Client: My site features a leucine set among the glutamates of one helix. The target is a winged helix-turn-helix domain-containing protein from Halomicrobium.

Target sequence: MKQENAPKQSTEDLLEILADPRRRFVLSHLSRNGPATLYELSSRLAEVEDVDSAADCPDSLTTQLYHVHLPKLEEAGLITYDPVNHDVEPVDIDDERISGLLRLASEADDVSE

Starting minibinder: MRSERERREDREEILALIELMRRALRSGDLDDLRFYGRMAIALERITGHPEFAPEIRELYRYYREAERALRRRR

Consultant: That is the target's Leu15, part of a nonpolar patch with Leu18, Ala19, Leu101, Leu104, Ala105 and Ala108, bordered by charged residues. The binder's first two helices lie against it. All structures and binding outcomes here are computed, not measured. Each candidate carries substitutions in the binder and is compared with the reference, the best design so far.

Client: Which direction does binding move with arginine 5 to lysine and glutamate 9 to isoleucine?

Consultant: Downward, by prediction. Neither original first-helix residue holds a steady contact, nor does Lys5, and Ile9 only grazes the target's Arg97. The contacts don't explain the decline.

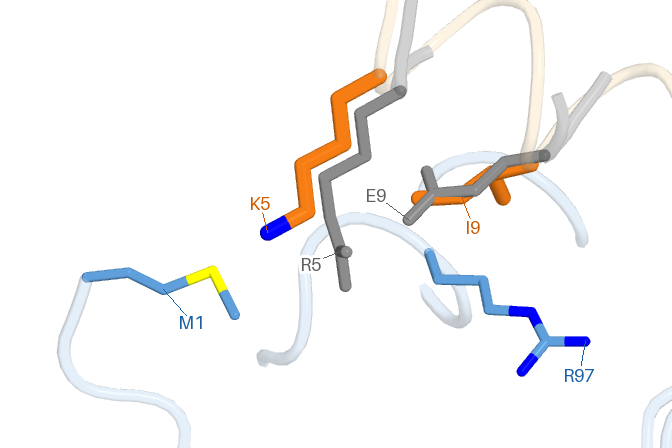
Glutamate 9 to isoleucine and arginine 5 to lysine with target Met1 and Arg97; old side chains are gray, new ones orange and target residues blue. Only one of the repeated predictions is pictured each time, with dashes for its possible hydrogen bonds; some don't hold up in repeat predictions, and the text doesn't count them.

Client: Will the target be bound less tightly after leucine 17 to methionine, arginine 34 to leucine and glutamate 67 to glutamine?

Consultant: Yes, the prediction is less tightly. Met17 touches the target's Leu15 as leucine does, and position 67 stays out of contact. Leu34, on the second helix, cannot keep arginine's salt bridge to the target's Glu113, but the blame can't be assigned to one substitution.

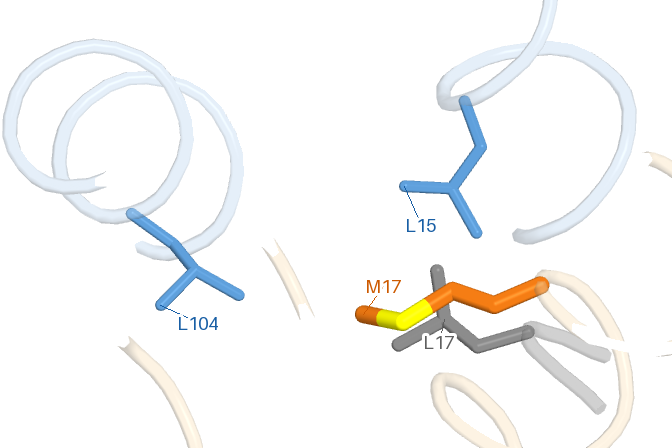
Leucine 17 to methionine with target Leu15 and Leu104.

Client: Should I worry about glutamate 13 to tyrosine and phenylalanine 35 to tyrosine?

Consultant: Yes, binding is predicted to worsen. Tyr13 trades a salt bridge with the target's Arg97 for contact with Leu101. Tyr35 hydrogen-bonds to the backbone of the target's Leu18 but loses phenylalanine's contacts with Ala105 and Ala108. Its hydroxyl may suit this mostly nonpolar spot poorly.

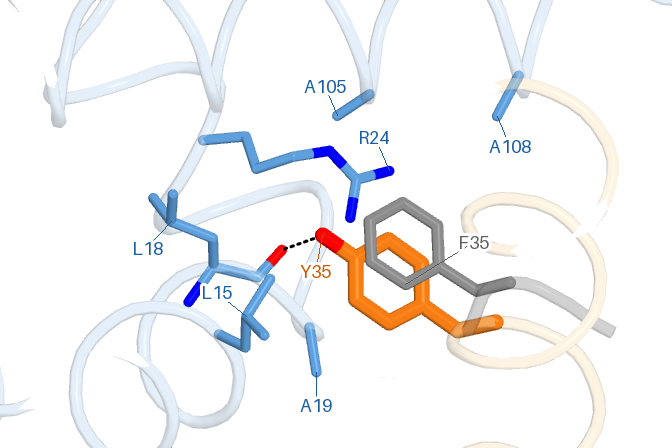
Phenylalanine 35 to tyrosine with target Leu18, Ala19, Arg24, Ala105 and Ala108.

Client: Where does binding go with glutamate 13 to tyrosine, leucine 20 to tyrosine and glutamate 67 to aspartate?

Consultant: Steeply downward in the prediction, with no reliable arrangement of the complex. The reference's Leu20 rests on the target's Leu15 and Glu16, where a ring may be too bulky.

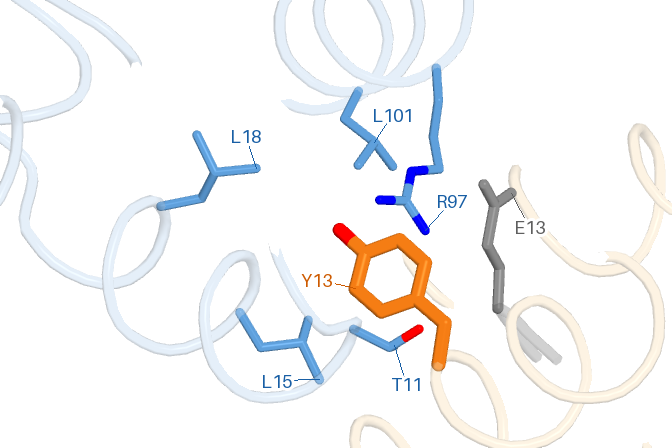
Glutamate 13 to tyrosine with target Thr11, Arg97 and Leu101.

Client: Is the target held less tightly after glutamate 19 to isoleucine and leucine 20 to aspartate?

Consultant: Yes, far less tightly, as modelled, and the binder's placement is uncertain. Glu19 only brushes the target's Glu12. Asp20 would replace nonpolar packing with a negative charge near the target's Glu12 and Glu16, a plausible cause.

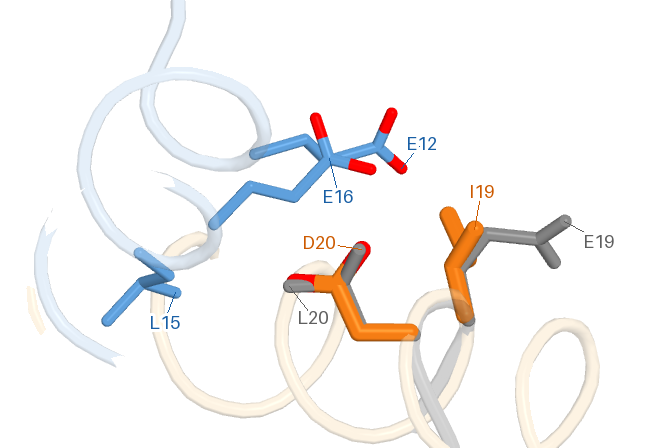
Leucine 20 to aspartate and glutamate 19 to isoleucine, laid onto the reference's pose, with target Glu12, Leu15 and Glu16.

Client: Might glutamate 13 to glutamine and leucine 17 to phenylalanine wreck binding?

Consultant: Yes, it is predicted to worsen greatly, with no trustworthy binding geometry. Glutamine lacks the charge to pair with the target's Arg97, and phenylalanine may crowd the target's Leu15.

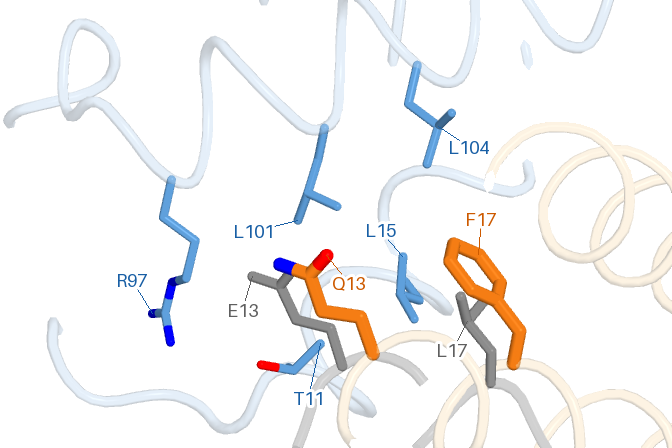
Glutamate 13 to glutamine and leucine 17 to phenylalanine with target Leu15, Arg97 and Leu101.

Client: Which way does binding move with glutamate 13 to isoleucine and arginine 23 to lysine?

Consultant: Upward, by prediction, so this candidate becomes the reference. Ile13 leaves the target's Thr11 and Arg97 and settles against Leu101. Lys23 keeps arginine's salt bridge to the target's Glu16 but not to Glu12. The binder's Arg38 adds a hydrogen bond to the backbone of the target's Ala108. Compact nonpolar packing may outweigh the lost charge pairs, though neither substitution is isolated.

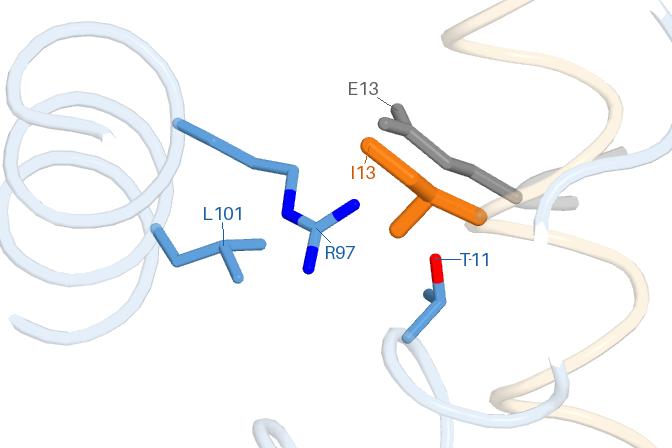
Glutamate 13 to isoleucine with target Thr11, Arg97 and Leu101.

Client: Does the grip loosen after leucine 20 to tyrosine and arginine 38 to valine?

Consultant: Yes, the predicted grip is far looser, and no dependable complex emerges. Tyrosine again replaces a well-packed leucine. Valine cannot reproduce Arg38's hydrogen bonds to the target's backbone at Ala108, Asp109 and Val111, or its salt bridge to Glu113.

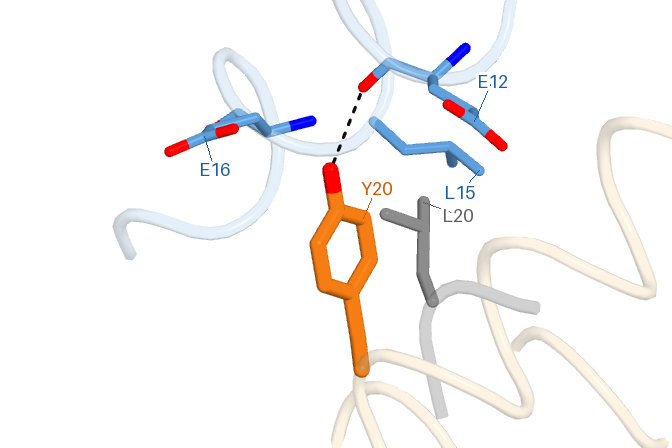
Leucine 20 to tyrosine with target Glu12, Leu15 and Glu16.

Client: Are alanine 16 to methionine and arginine 45 to tyrosine cause for concern?

Consultant: Yes, predicted binding is much worse. Met16 keeps alanine's contacts with the target's Thr11 and Glu12 and adds Leu15, while Tyr45 loses a marginal touch on Val111. The contacts offer no clear cause, though methionine may overfill a tight space between helices.

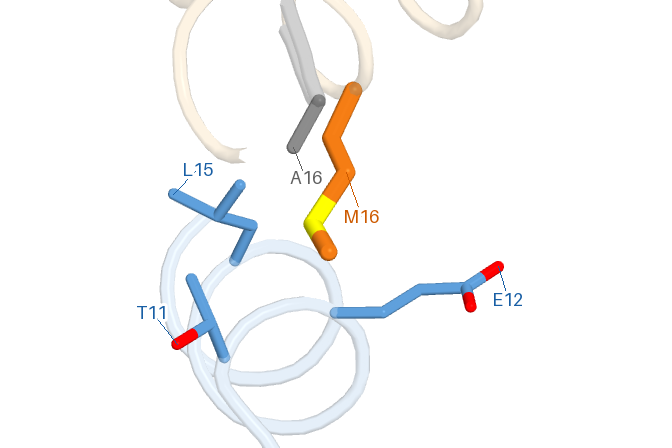
Alanine 16 to methionine with target Thr11, Glu12 and Leu15.

Client: What direction does binding take with arginine 5 to methionine and arginine 34 to lysine?

Consultant: None; predicted binding stays about flat, and the reference stands. Position 5 remains out of contact. Lys34 drops the salt bridge to the target's Glu113, suggesting that this bridge is dispensable.

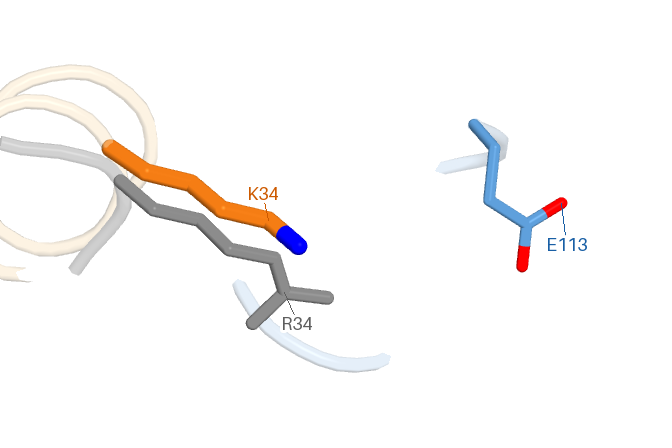
Arginine 34 to lysine with target Glu113.

Client: Will binding be weaker after arginine 5 to methionine and leucine 17 to tyrosine?

Consultant: Yes, much weaker, as computed. Tyr17 still touches the target's Leu15 and hydrogen-bonds to its backbone, but the binder shifts. Its Lys23 loses the target's Glu16, and its Phe35 slides from Leu18 and Arg24 toward Asp20 and Pro21. Since Met5 appears tolerated in the previous candidate, the larger ring is the likely cause.

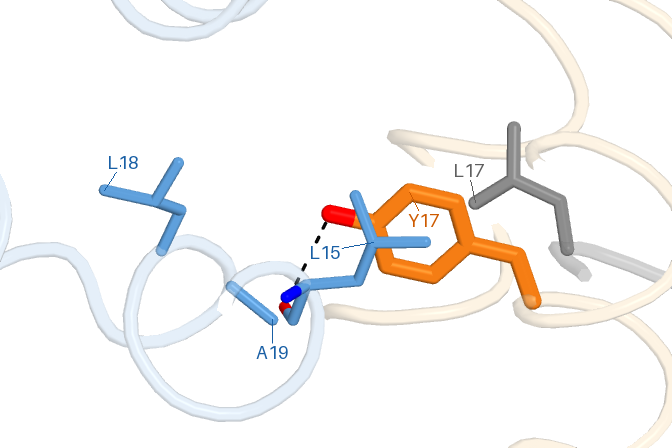
Leucine 17 to tyrosine with target Leu15, Leu18 and Ala19.

Client: Should leucine 20 to proline and phenylalanine 35 to tyrosine worry me?

Consultant: Yes, binding is expected to worsen sharply. Pro20 keeps the target's Glu12 but loses Leu15 and Glu16, and proline tends to disrupt helices. Tyr35 exchanges the target's Ala105 for Ala108. The binder's Lys23 also loses its salt bridge, and its Tyr36 leaves the target's Ala19.

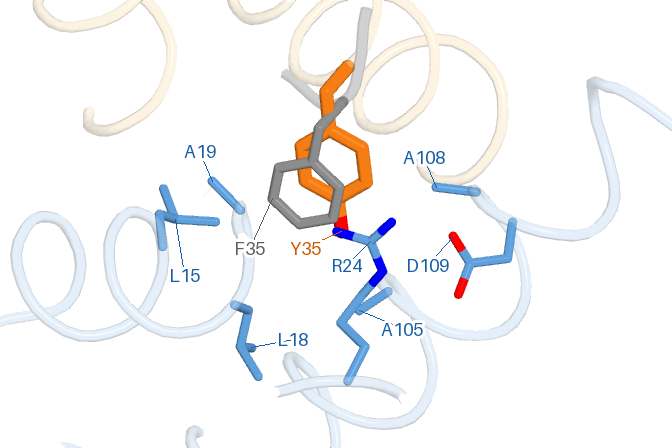
Phenylalanine 35 to tyrosine with target Leu18, Ala19, Arg24, Ala105 and Ala108.

Client: How does binding move with methionine 39 to tyrosine and arginine 64 to tyrosine?

Consultant: Far downward, by prediction. Tyr39 keeps methionine's contacts with the target's Leu15, Leu104, Ala105 and Ala108 and hydrogen-bonds to Leu101's backbone, but the binder's Tyr36 loses Leu15. Tyr64, on the third helix, just grazes the target's Glu113. A rigid ring may fit the patch's center less well than flexible methionine.

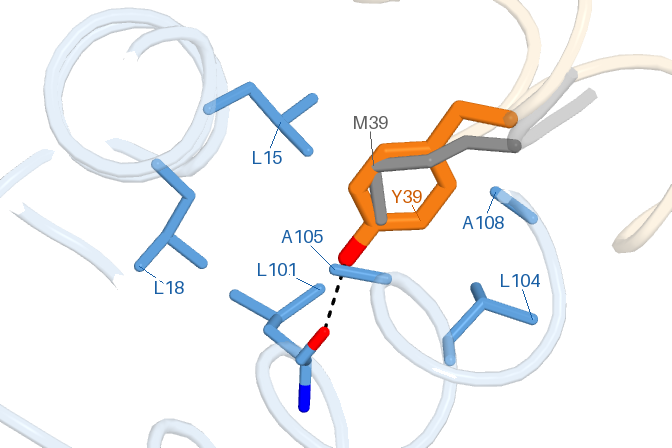
Methionine 39 to tyrosine with target Leu15, Leu101, Leu104, Ala105 and Ala108.

Client: Is the target bound less tightly after arginine 5 to glutamate, proline 50 to glutamate and arginine 64 to glutamate?

Consultant: No, about equally tightly in the prediction, so the reference stays. None of these positions steadily touches the target before or after, which may be why they accept the added negative charge.

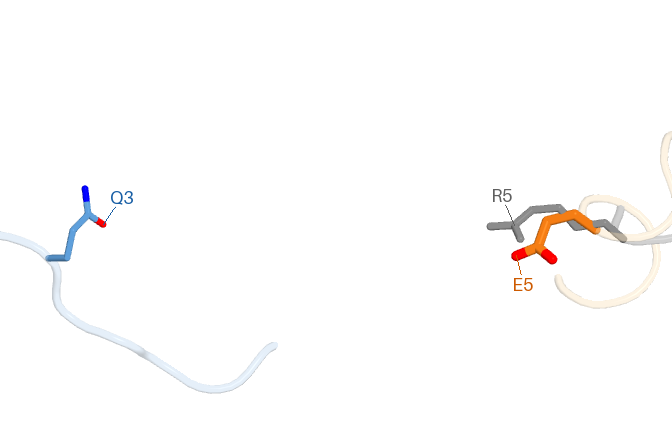
Arginine 5 to glutamate with target Gln3.

Client: Could glutamate 9 to isoleucine, methionine 21 to alanine and arginine 64 to lysine harm binding?

Consultant: No, they are predicted to enhance it, making this the new reference. Ile9 lies against the target's Glu96 and Arg97, where glutamate makes no steady contact, while positions 21 and 64 remain out of contact. The binder's Ile46 gains the target's Glu107, though its Met39 loses Leu15 and its Arg38 loses the hydrogen bond to Ala108. Ile9 also appears in the weaker first candidate, so any benefit probably depends on context, perhaps on Ile13 one turn away.

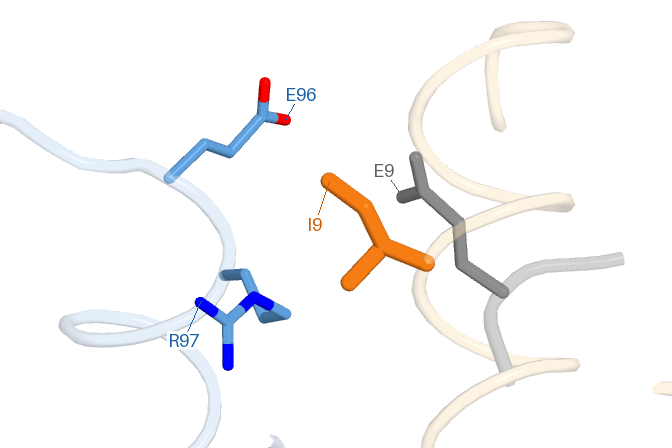
Glutamate 9 to isoleucine with target Glu96 and Arg97.

Client: Which direction does binding go with alanine 42 to valine and isoleucine 46 to lysine?

Consultant: Downward, as modelled, even though Lys46 adds a salt bridge to the target's Glu107. Val42 touches the target's Leu104 in place of Ala108, and the binder's Ile41 loses Val111. The branched valine may nudge the second helix away.

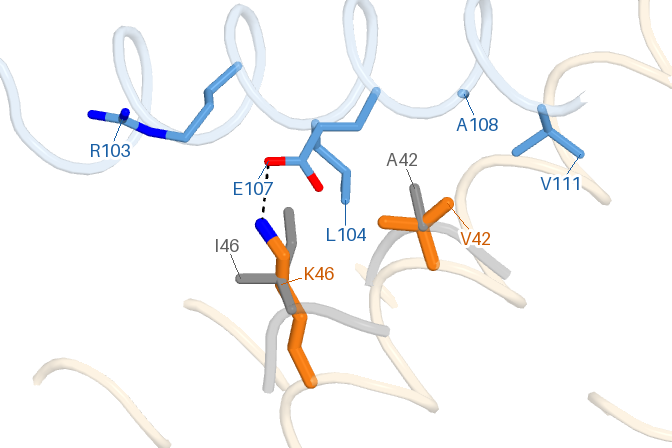
Alanine 42 to valine and isoleucine 46 to lysine with target Leu104, Glu107, Ala108 and Val111.

Client: Which design comes out best overall?

Consultant: The one carrying Ile9, Ile13, Ala21, Lys23 and Lys64. Its predicted binding is far better than the start's, and its interface is modelled with confidence.

Final sequence: MRSERERRIDREIILALIELARKALRSGDLDDLRFYGRMAIALERITGHPEFAPEIRELYRYYKEAERALRRRR

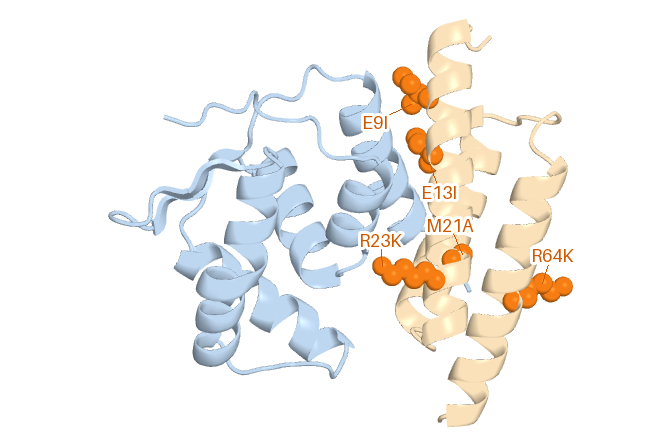
The whole final complex, with the target pale blue, the binder pale orange and side chains that differ from the start as orange spheres.

Client: So what does this target want from a binder?

Consultant: The predictions favor closely fitted nonpolar side chains, though the substitutions come in groups, so individual preferences are inferences. On the binder's first helix, they favor Leu17 and Leu20 against the target's Leu15, Ile13 against Leu101 and Leu104, and Ile9, alongside Ile13, against Glu96 and Arg97. On the second, they favor Phe35 against the target's Leu18, Ala19 and Arg24, and Met39 against Leu104, Ala105 and Ala108. Small alanines suit binder positions 16 and 42. At the rim, keep Lys23 by the target's Glu16 and Arg38 by Val111; binder positions 5, 34, 50 and 64 look more forgiving.

Avoid rings at binder positions 17, 20 and 39, aspartate or proline at 20, and tyrosine at 13 or 35. In these predictions, an extra hydrogen bond or salt bridge does not make up for disturbed packing.